# Point mutations in a minibinder against archaeal ribosomal protein uL23

The target was the archaeal large ribosomal subunit protein uL23.

Target sequence: MSQNQKDAGAEGSQDAAVKKKKEEARIQHPLTTEKAMRLMESENTLVFVVDKSSTKQAIKEAIEDLFSVKVAKVNTVRDAKGRKRAFVKFAPEVQAIDLATRLGMM

Starting binder sequence: SRMKEKRTLKEVLRLMKEMTGTKDKKVQKRLEKEIQKLAKKLPEKKAMAVLAILSMIVYILEYQPDEEKARRAFEELFKLMEKVINN

This is the structural model for those sequences.
């Protein structure tokens, strides 16, 4: 019974699976990218991590000054790690996709 | 106080450059946390600008496989940090 623990066949299979995972690690699951694309396309929205004490108005002003754009709306939520995230919707004359593309996010 | 704020922002920029110049994910994460700590020392508007730029750096490091596109994006973000420093 205890000598069956040297089953070499399982180790060979694990080596092949590990090699495949290493090569696939650089190709991330598109789920996060898909959500980001949806927000940009459907909601004209980018997401930022912000300070817990931040107000929506202060976030709006900071983003407007930083990117020289107009912001229509800011919503905030807490994520699972307790960080505060700001969903920044831009004015219609601003395209979040174009901004993200200039910044290399796409 | 304004001189102390500028020194903090310059240190943030230095750390951002170090963060984008390494492929070591443990170092990247350590520098991200250090930048977040420094941001807490800044006035609200500048802290938010720093955190917004940091969020974009983290996104690019995680999801941009094209090294040349990433490098150009980081250069644009460093220009934004220079605006924050000089504002």
């Amino acid at each position: 019974m205890s000598q069956n623990q040297k089953d070499a066949g399982a180790e060979g299979s694990q080596d092949a699976a590990v090699k495949k995972k290493k090569e696939e690690a650089r190709i991330q699951h598109p789920l996060t990218t898909e959500k980001a694309m949806r927000l940009m396309e459907s909601e004209n929205t980018l997401v930022f991590v912000v300070d817990k004490s931040s107000t929506k108005q202060a976030i709006k002003e900071a983003i407007e000054d930083l990117f020289s754009v107009k912001v229509a709306k800011v919503n905030t939520v807490r994520d699972a790690k307790g960080r505060k995230r700001a969903f920044v919707k831009f004015a219609p004359e601003v395209q979040a996709i174009d901004l993200a593309t200039r910044l290399g996010m796409m | 106080s304004r001189m102390k704020e500028k020194r903090t922002l310059k240190e943030v920029l230095r750390l951002m450059k170090e963060m984008t110049g390494t492929k070591d994910k443990k170092v990247q994460k350590r520098l991200e946390k250090e930048i977040q700590k420094l941001a807490k020392k800044l006035p609200e508007k500048k802290a938010m600008a720093v955190l917004a730029i940091l969020s974009m750096i983290v996104y690019i490091l995680e999801y941009q496989p094209d090294e040349e596109k990433a490098r150009r994006a980081f250069e644009e973000l460093f220009k934004l940090m220079e605006k924050v420093i000089n504002n």

All structures and effects on binding described here were inferred by computation, and none was measured.

## 1. Lysine 29 to phenylalanine

Mutating binder lysine 29 to phenylalanine left predicted binding about the same as in the starting design, which remained the reference. Neither side chain made a persistent target contact from this site in helix 2. Binder Met48 exchanged a contact with target Ala58 for one with Val50, without evident consequence.

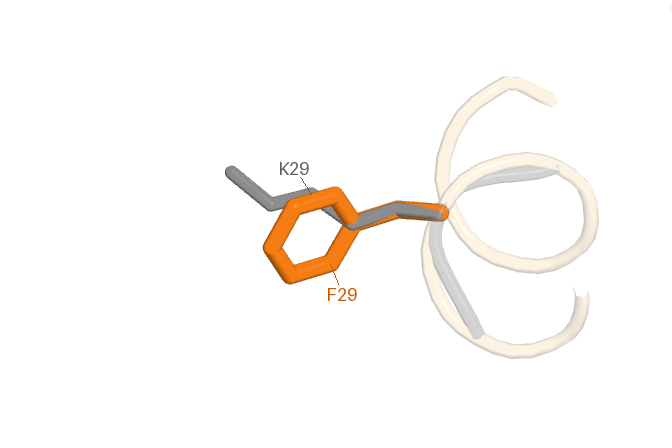
Lysine 29 to phenylalanine, with the old binder overlaid on the new pose, the old side chain gray and the new one orange; target residues, otherwise blue, are too distant to be drawn. These views use one predicted model apiece and draw its polar contacts as dashes; the discussion ignores those that don't recur across predictions.

## 2. Isoleucine 60 to valine

The mutation of isoleucine 60 to valine, in binder helix 3, made little difference to the modelled interaction and was not kept. Isoleucine only grazed target Leu103 and Gly104, as did valine, which also brushed Met105, so there was probably little packing to lose. Elsewhere, binder Lys83 gained a hydrogen bond to the backbone of target Leu66.

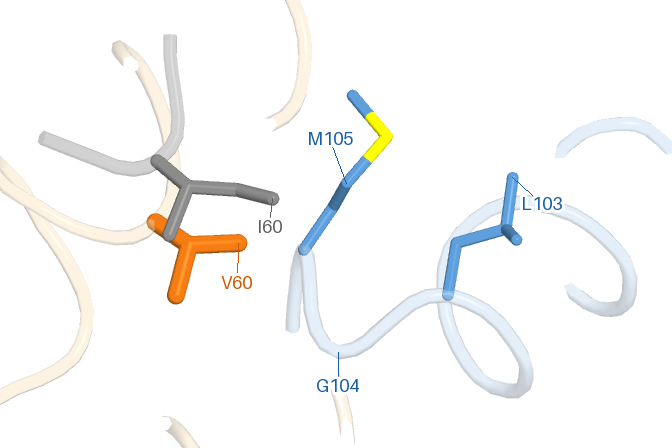
Isoleucine 60 to valine, beside target Leu103, Gly104 and Met105.

## 3. Tyrosine 59 to phenylalanine

Changing binder tyrosine 59 to phenylalanine gave a variant that roughly matched the reference in silico and did not replace it. Both rings lay against target Met105, suggesting that the hydroxyl was dispensable at this helix 3 position. The pose shifted, bringing binder Met56 against target Leu103 and binder Tyr63 against target Thr33, with no net benefit.

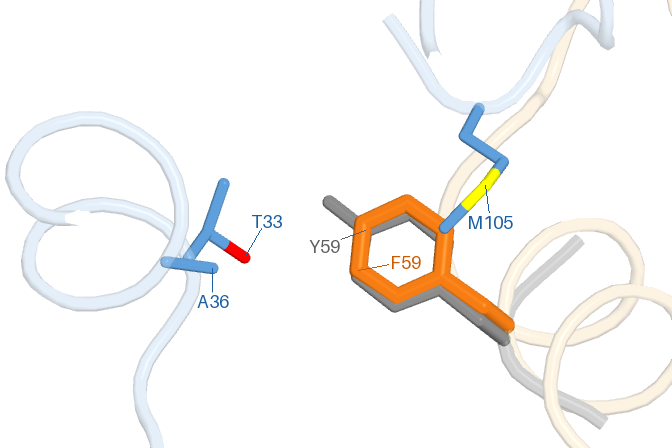
Tyrosine 59 to phenylalanine, with target Thr33, Ala36 and Met105.

## 4. Tyrosine 59 to leucine

Predicted binding was essentially unchanged by mutating binder tyrosine 59 to leucine. In a shifted pose, leucine kept the contact with target Met105 and added Thr33, while binder Leu77 met target Leu103. An aliphatic side chain thus appeared able to stand in for the ring, although the reference retained tyrosine.

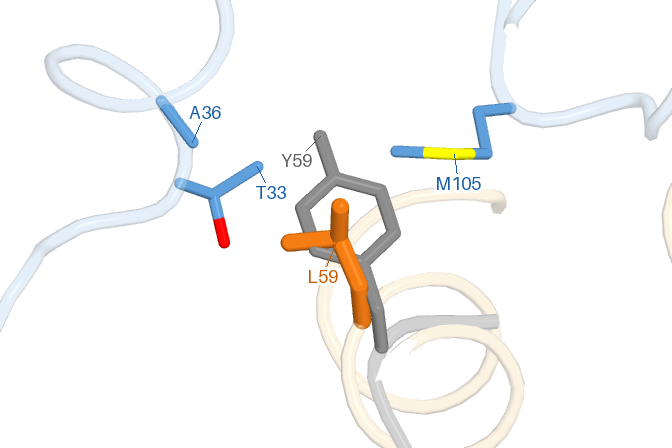
Tyrosine 59 to leucine, with target Thr33, Ala36 and Met105.

## 5. Alanine 73 to glycine

With the mutation of alanine 73 to glycine in helix 4, the design was expected to be a much stronger binder, and it became the reference. Alanine had rested against target Gly104, whereas glycine only skimmed Leu103 and Gly104. Binder Ile60 now packed against target Gly104 and Met105, and binder Leu77 against target Leu103, although binder Met48 lost contact with target Ala58.

Glycine usually destabilizes a helix. Here, removing the methyl group may have outweighed that cost by letting the target's C-terminal loop settle closer to the surrounding binder side chains.

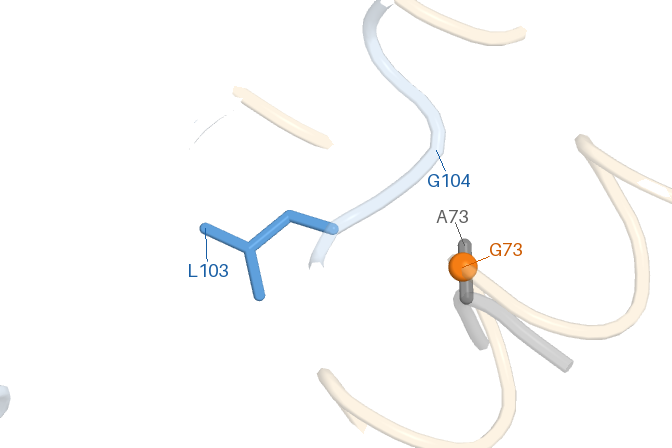
Alanine 73 to glycine, facing target Leu103 and Gly104.

## 6. Methionine 56 to isoleucine

The modelled interaction became much stronger on mutating binder methionine 56 to isoleucine, which joined Gly73 in the new reference. From helix 3, methionine had contacted target Phe48, Phe67 and Met105, and isoleucine kept these partners while adding Leu103. Binder Tyr63 gained a contact with target Thr32, and binder Leu77 lost its contact with target Leu103. The branched, less flexible isoleucine plausibly fitted this hydrophobic patch better and gave up less conformational freedom in doing so.

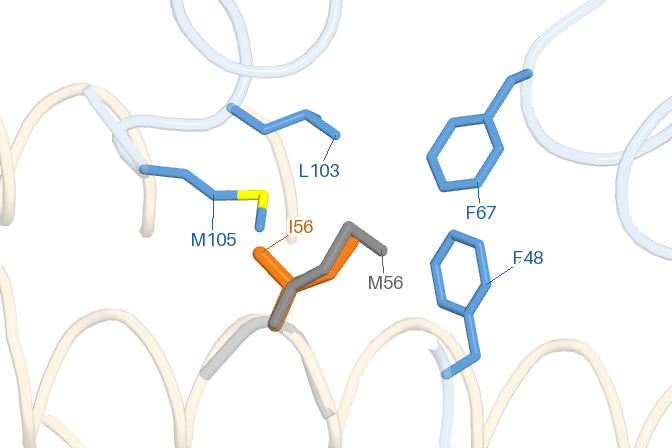
Methionine 56 to isoleucine, among target Phe48, Phe67, Leu103 and Met105.

## 7. Alanine 52 to glutamate

Mutating binder alanine 52 to glutamate made predicted binding much weaker, and the variant was set aside. Alanine, in helix 3, sat against target Phe48, while glutamate reached Ile63 as well. The added reach probably placed a charged carboxylate in nonpolar surroundings, where little could compensate for its loss of water.

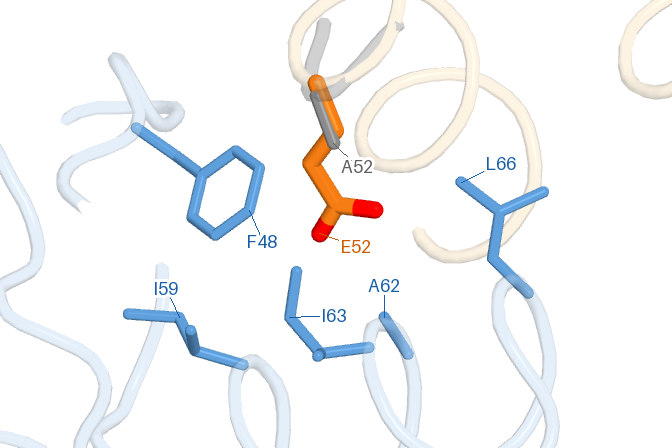
Alanine 52 to glutamate, with target Phe48, Ile59, Ala62, Ile63 and Leu66.

## 8. Isoleucine 60 to glutamine

The variant changing binder isoleucine 60 to glutamine underperformed the reference in silico and was dropped. Glutamine stayed against target Gly104 and formed a hydrogen bond to the Leu103 backbone, but lacked isoleucine's contact with Met105. Binder Tyr63 also parted from target Thr32. The hydrogen bond apparently did not repay the lost packing and the cost of desolvating an amide.

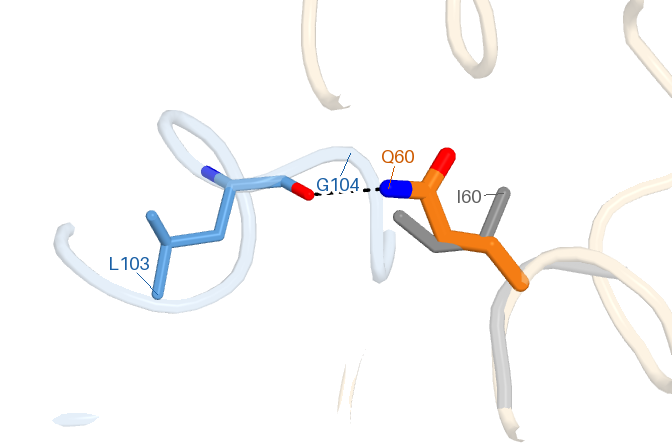
Isoleucine 60 to glutamine near target Leu103 and Gly104, with the old binder overlaid on the new pose.

## 9. Valine 84 to glutamate

The modelled interaction held steady after mutation of binder valine 84 to glutamate, so the reference stood. Both residues made only glancing contact with target Leu66 from the end of helix 4. Unlike at binder position 52, a carboxylate at this peripheral site could presumably remain hydrated.

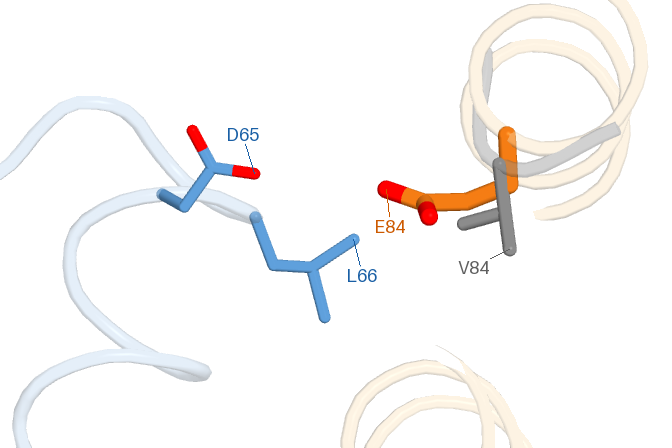
Valine 84 to glutamate, near target Asp65 and Leu66.

## 10. Glycine 73 to alanine

Reverting glycine 73 to alanine produced what was expected to be a much weaker binder, and glycine was retained. Glycine lightly touched target Arg102, Leu103 and Gly104, and alanine brushed only Leu103 and Gly104. Binder Tyr59 and Tyr63 lost their respective contacts with target Ala36 and Thr32, although binder Lys69 gained a hydrogen bond to the backbone of target Met106. Together with variant 5, this suggested that the methyl group disturbed packing beyond its own site.

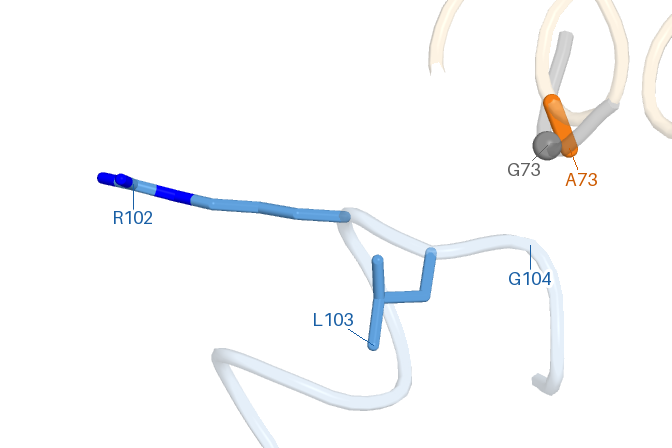
Glycine 73 to alanine, facing target Arg102, Leu103 and Gly104.

## 11. Glutamate 18 to glutamine

Changing binder glutamate 18 to glutamine had no appreciable effect on predicted binding and was not carried forward. This helix 1 position had no lasting target contact, whether charged or neutral. A hydrogen bond appeared between binder Tyr63 and the backbone of target Leu31 but brought no evident advantage.

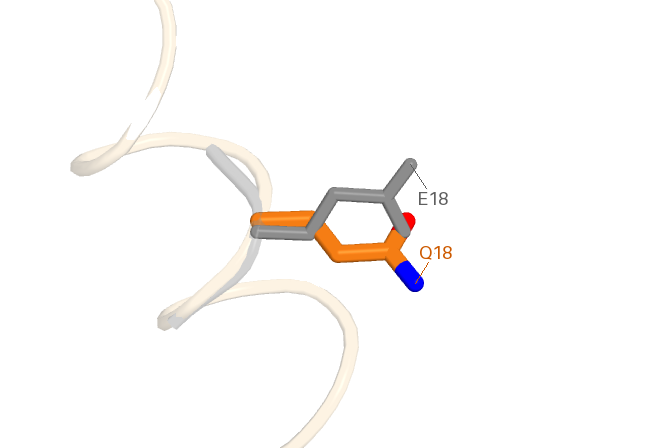
Glutamate 18 to glutamine, with no target residue near enough to be drawn.

## 12. Isoleucine 60 to tyrosine

On mutation of binder isoleucine 60 to tyrosine, the modelled interaction became much weaker, and isoleucine stayed. Tyrosine kept the contacts with target Gly104 and Met105, added Leu103, and hydrogen-bonded to the backbones of Leu103 and Gly104. Those contacts alone did not explain the result. However, binder Ile56 lost its contact with target Leu103, so the bulky ring may have engaged the loop at the expense of its neighbour's fit.

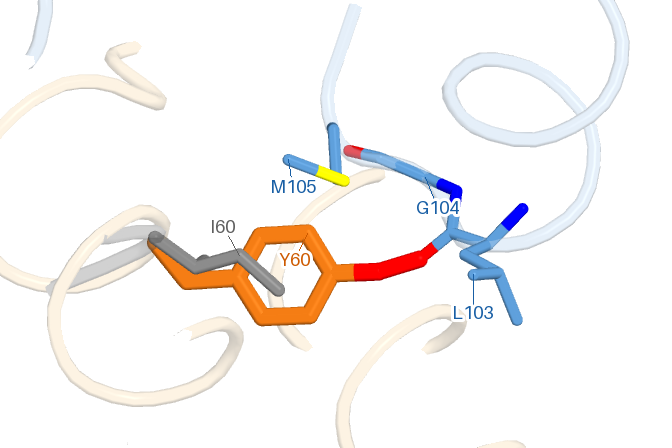
Isoleucine 60 to tyrosine, beside target Leu103, Gly104 and Met105.

## 13. Leucine 51 to phenylalanine

The mutation of binder leucine 51 to phenylalanine performed on a par with the reference in silico and was not adopted. Either side chain lay against target Val50 and Asp51. This helix 3 site seemed to have room for a ring but offered it no additional partner.

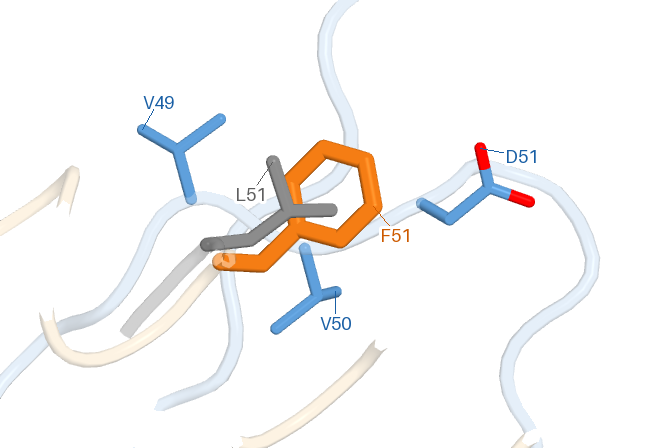
Leucine 51 to phenylalanine, alongside target Val49, Val50 and Asp51.

## 14. Alanine 52 to glycine

Predicted binding was much weaker after mutating binder alanine 52 to glycine, and the reference was kept. Packing against target Phe48 gave way to marginal contact with Phe48 and Val49, while binder Tyr63 gained a hydrogen bond to the backbone of target Leu31. Removing the methyl group probably left a gap and may have loosened helix 3. With glutamate also disfavoured, the site appeared to suit a small nonpolar side chain.

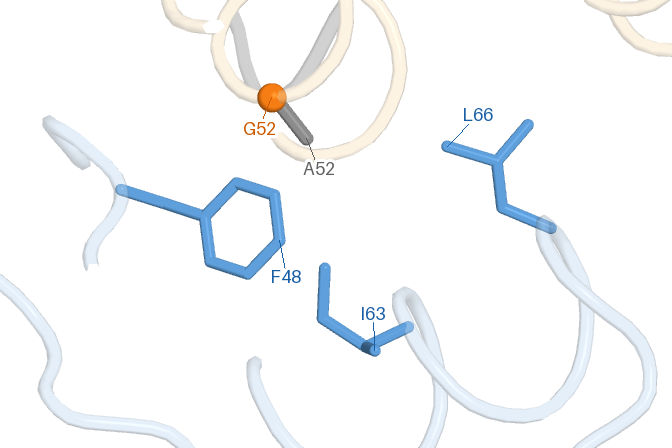
Alanine 52 to glycine, with target Phe48, Ile63 and Leu66.

## 15. Lysine 69 to arginine

Mutating lysine 69 to arginine in binder helix 4 left the modelled interaction much as it was, and lysine remained. The positive charge was conserved, and both residues only grazed target Gly104 and Met106. Binder Gln64 gained a hydrogen bond to the backbone of target Met106, to no clear effect.

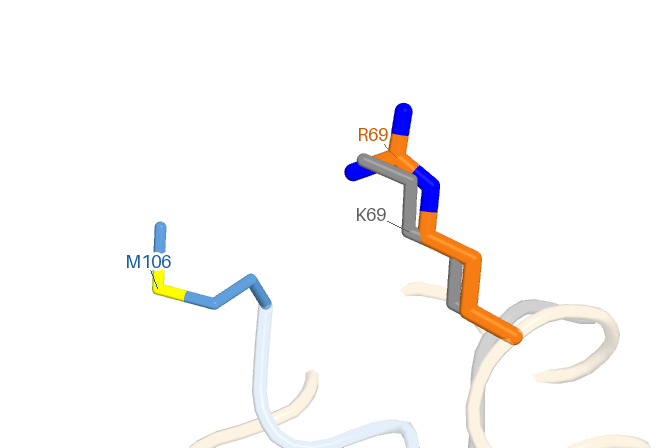
Lysine 69 to arginine, near target Met106.

## 16. Methionine 48 to isoleucine

The variant changing binder methionine 48 to isoleucine outperformed the reference in silico and replaced it, retaining Ile56 and Gly73. From helix 3, both side chains packed against target Ser54, Ala58, Ile59 and Ala62, so the contacts did not account for the gain. One possibility was that the more rigid isoleucine covered the same largely nonpolar surface at a lower entropic cost.

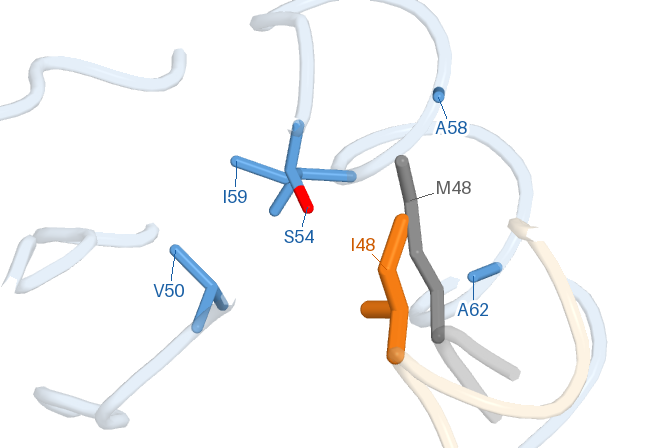
Methionine 48 to isoleucine, with target Val50, Ser54, Ala58, Ile59 and Ala62.

## 17. Glutamate 62 to glutamine

After mutation of glutamate 62 to glutamine, the design was expected to be a comparable binder, and the reference stood. Although in binder helix 3, neither residue consistently engaged the target, which may explain why the charge mattered little. The adjacent binder Tyr63 gained a hydrogen bond to target Thr32.

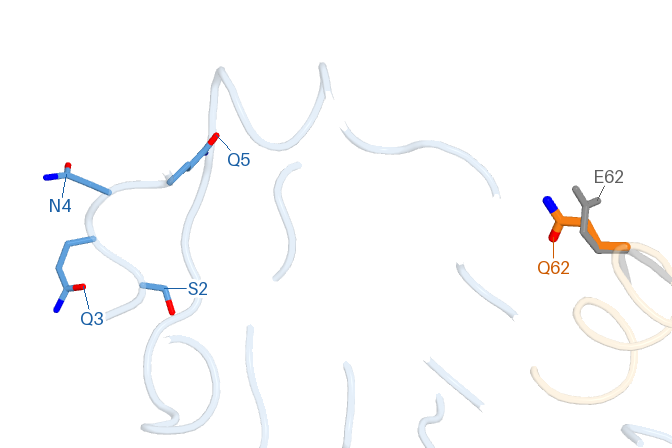
Glutamate 62 to glutamine, with target Ser2, Gln3, Asn4 and Gln5.

## 18. Leucine 61 to asparagine

Predicted binding scarcely moved with the mutation of binder leucine 61 to asparagine, which was not kept. Neither residue held a stable contact with the target. Successive residues point in different directions around a helix, which probably allowed a polar amide here although one was disfavoured at binder position 60.

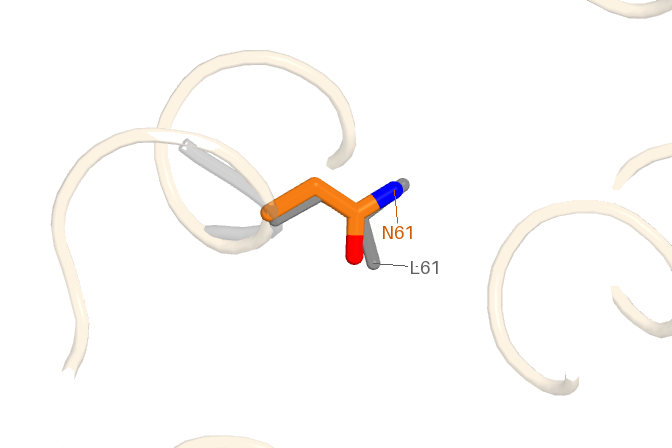
Leucine 61 to asparagine, with no target residue within drawing distance.

## 19. Leucine 61 to serine

Changing binder leucine 61 to serine was likewise neutral in silico and left the reference in place. Serine, like leucine, made no sustained target contact. The modelled interface therefore seemed to depend little on size or hydrophobicity at this position.

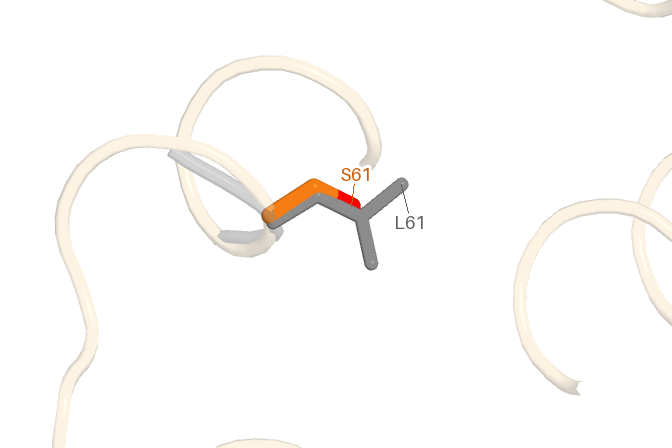
Leucine 61 to serine, with no target residue close enough to appear.

## The preferred design and its interface

The best design overall was variant 16, which combined alanine 73 to glycine, methionine 56 to isoleucine and methionine 48 to isoleucine. Its predicted binding was much stronger than that of the starting design, and its interface was modelled with confidence.

Final binder sequence: SRMKEKRTLKEVLRLMKEMTGTKDKKVQKRLEKEIQKLAKKLPEKKAIAVLAILSIIVYILEYQPDEEKARRGFEELFKLMEKVINN

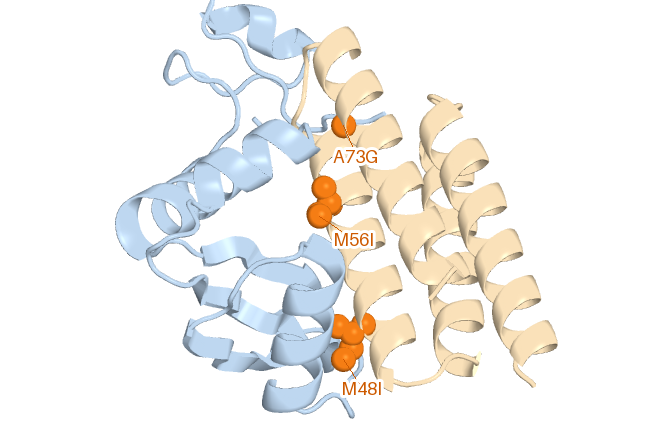
The final complex, with the target pale blue, the binder pale orange and the side chains that differ from the start shown as orange spheres.

The predictions favoured a hydrophobic face on binder helix 3. Ile48 covered the target surface around Ala58, Ile59 and Ala62, binder Ala52 met target Phe48, and binder Ile56 lay among target Phe48, Phe67, Leu103 and Met105. Binder Tyr59 and Ile60 extended this face to target Met105, while binder Ala49, Ile53 and, from helix 4, Leu80 contacted target Leu66. Polar contacts included salt bridges from binder Lys40 and Lys45 to target Asp51 and Asp65, respectively, and hydrogen bonds from binder Ser55, Gln64 and Lys83 to the target backbone, although none of these polar residues was mutated.

Among the binder residues compared, the predictions favoured isoleucine over methionine at positions 48 and 56, alanine at 52, glycine at 73 and an aliphatic side chain at 60. Positions 51 and 59 accepted other hydrophobic residues, and sites with little target contact were generally tolerant, with 73 the clear exception. The predictions argued against a long charged side chain or glycine at 52, even a methyl group at 73, and a polar amide or bulky phenol at 60, despite the hydrogen bonds these could form.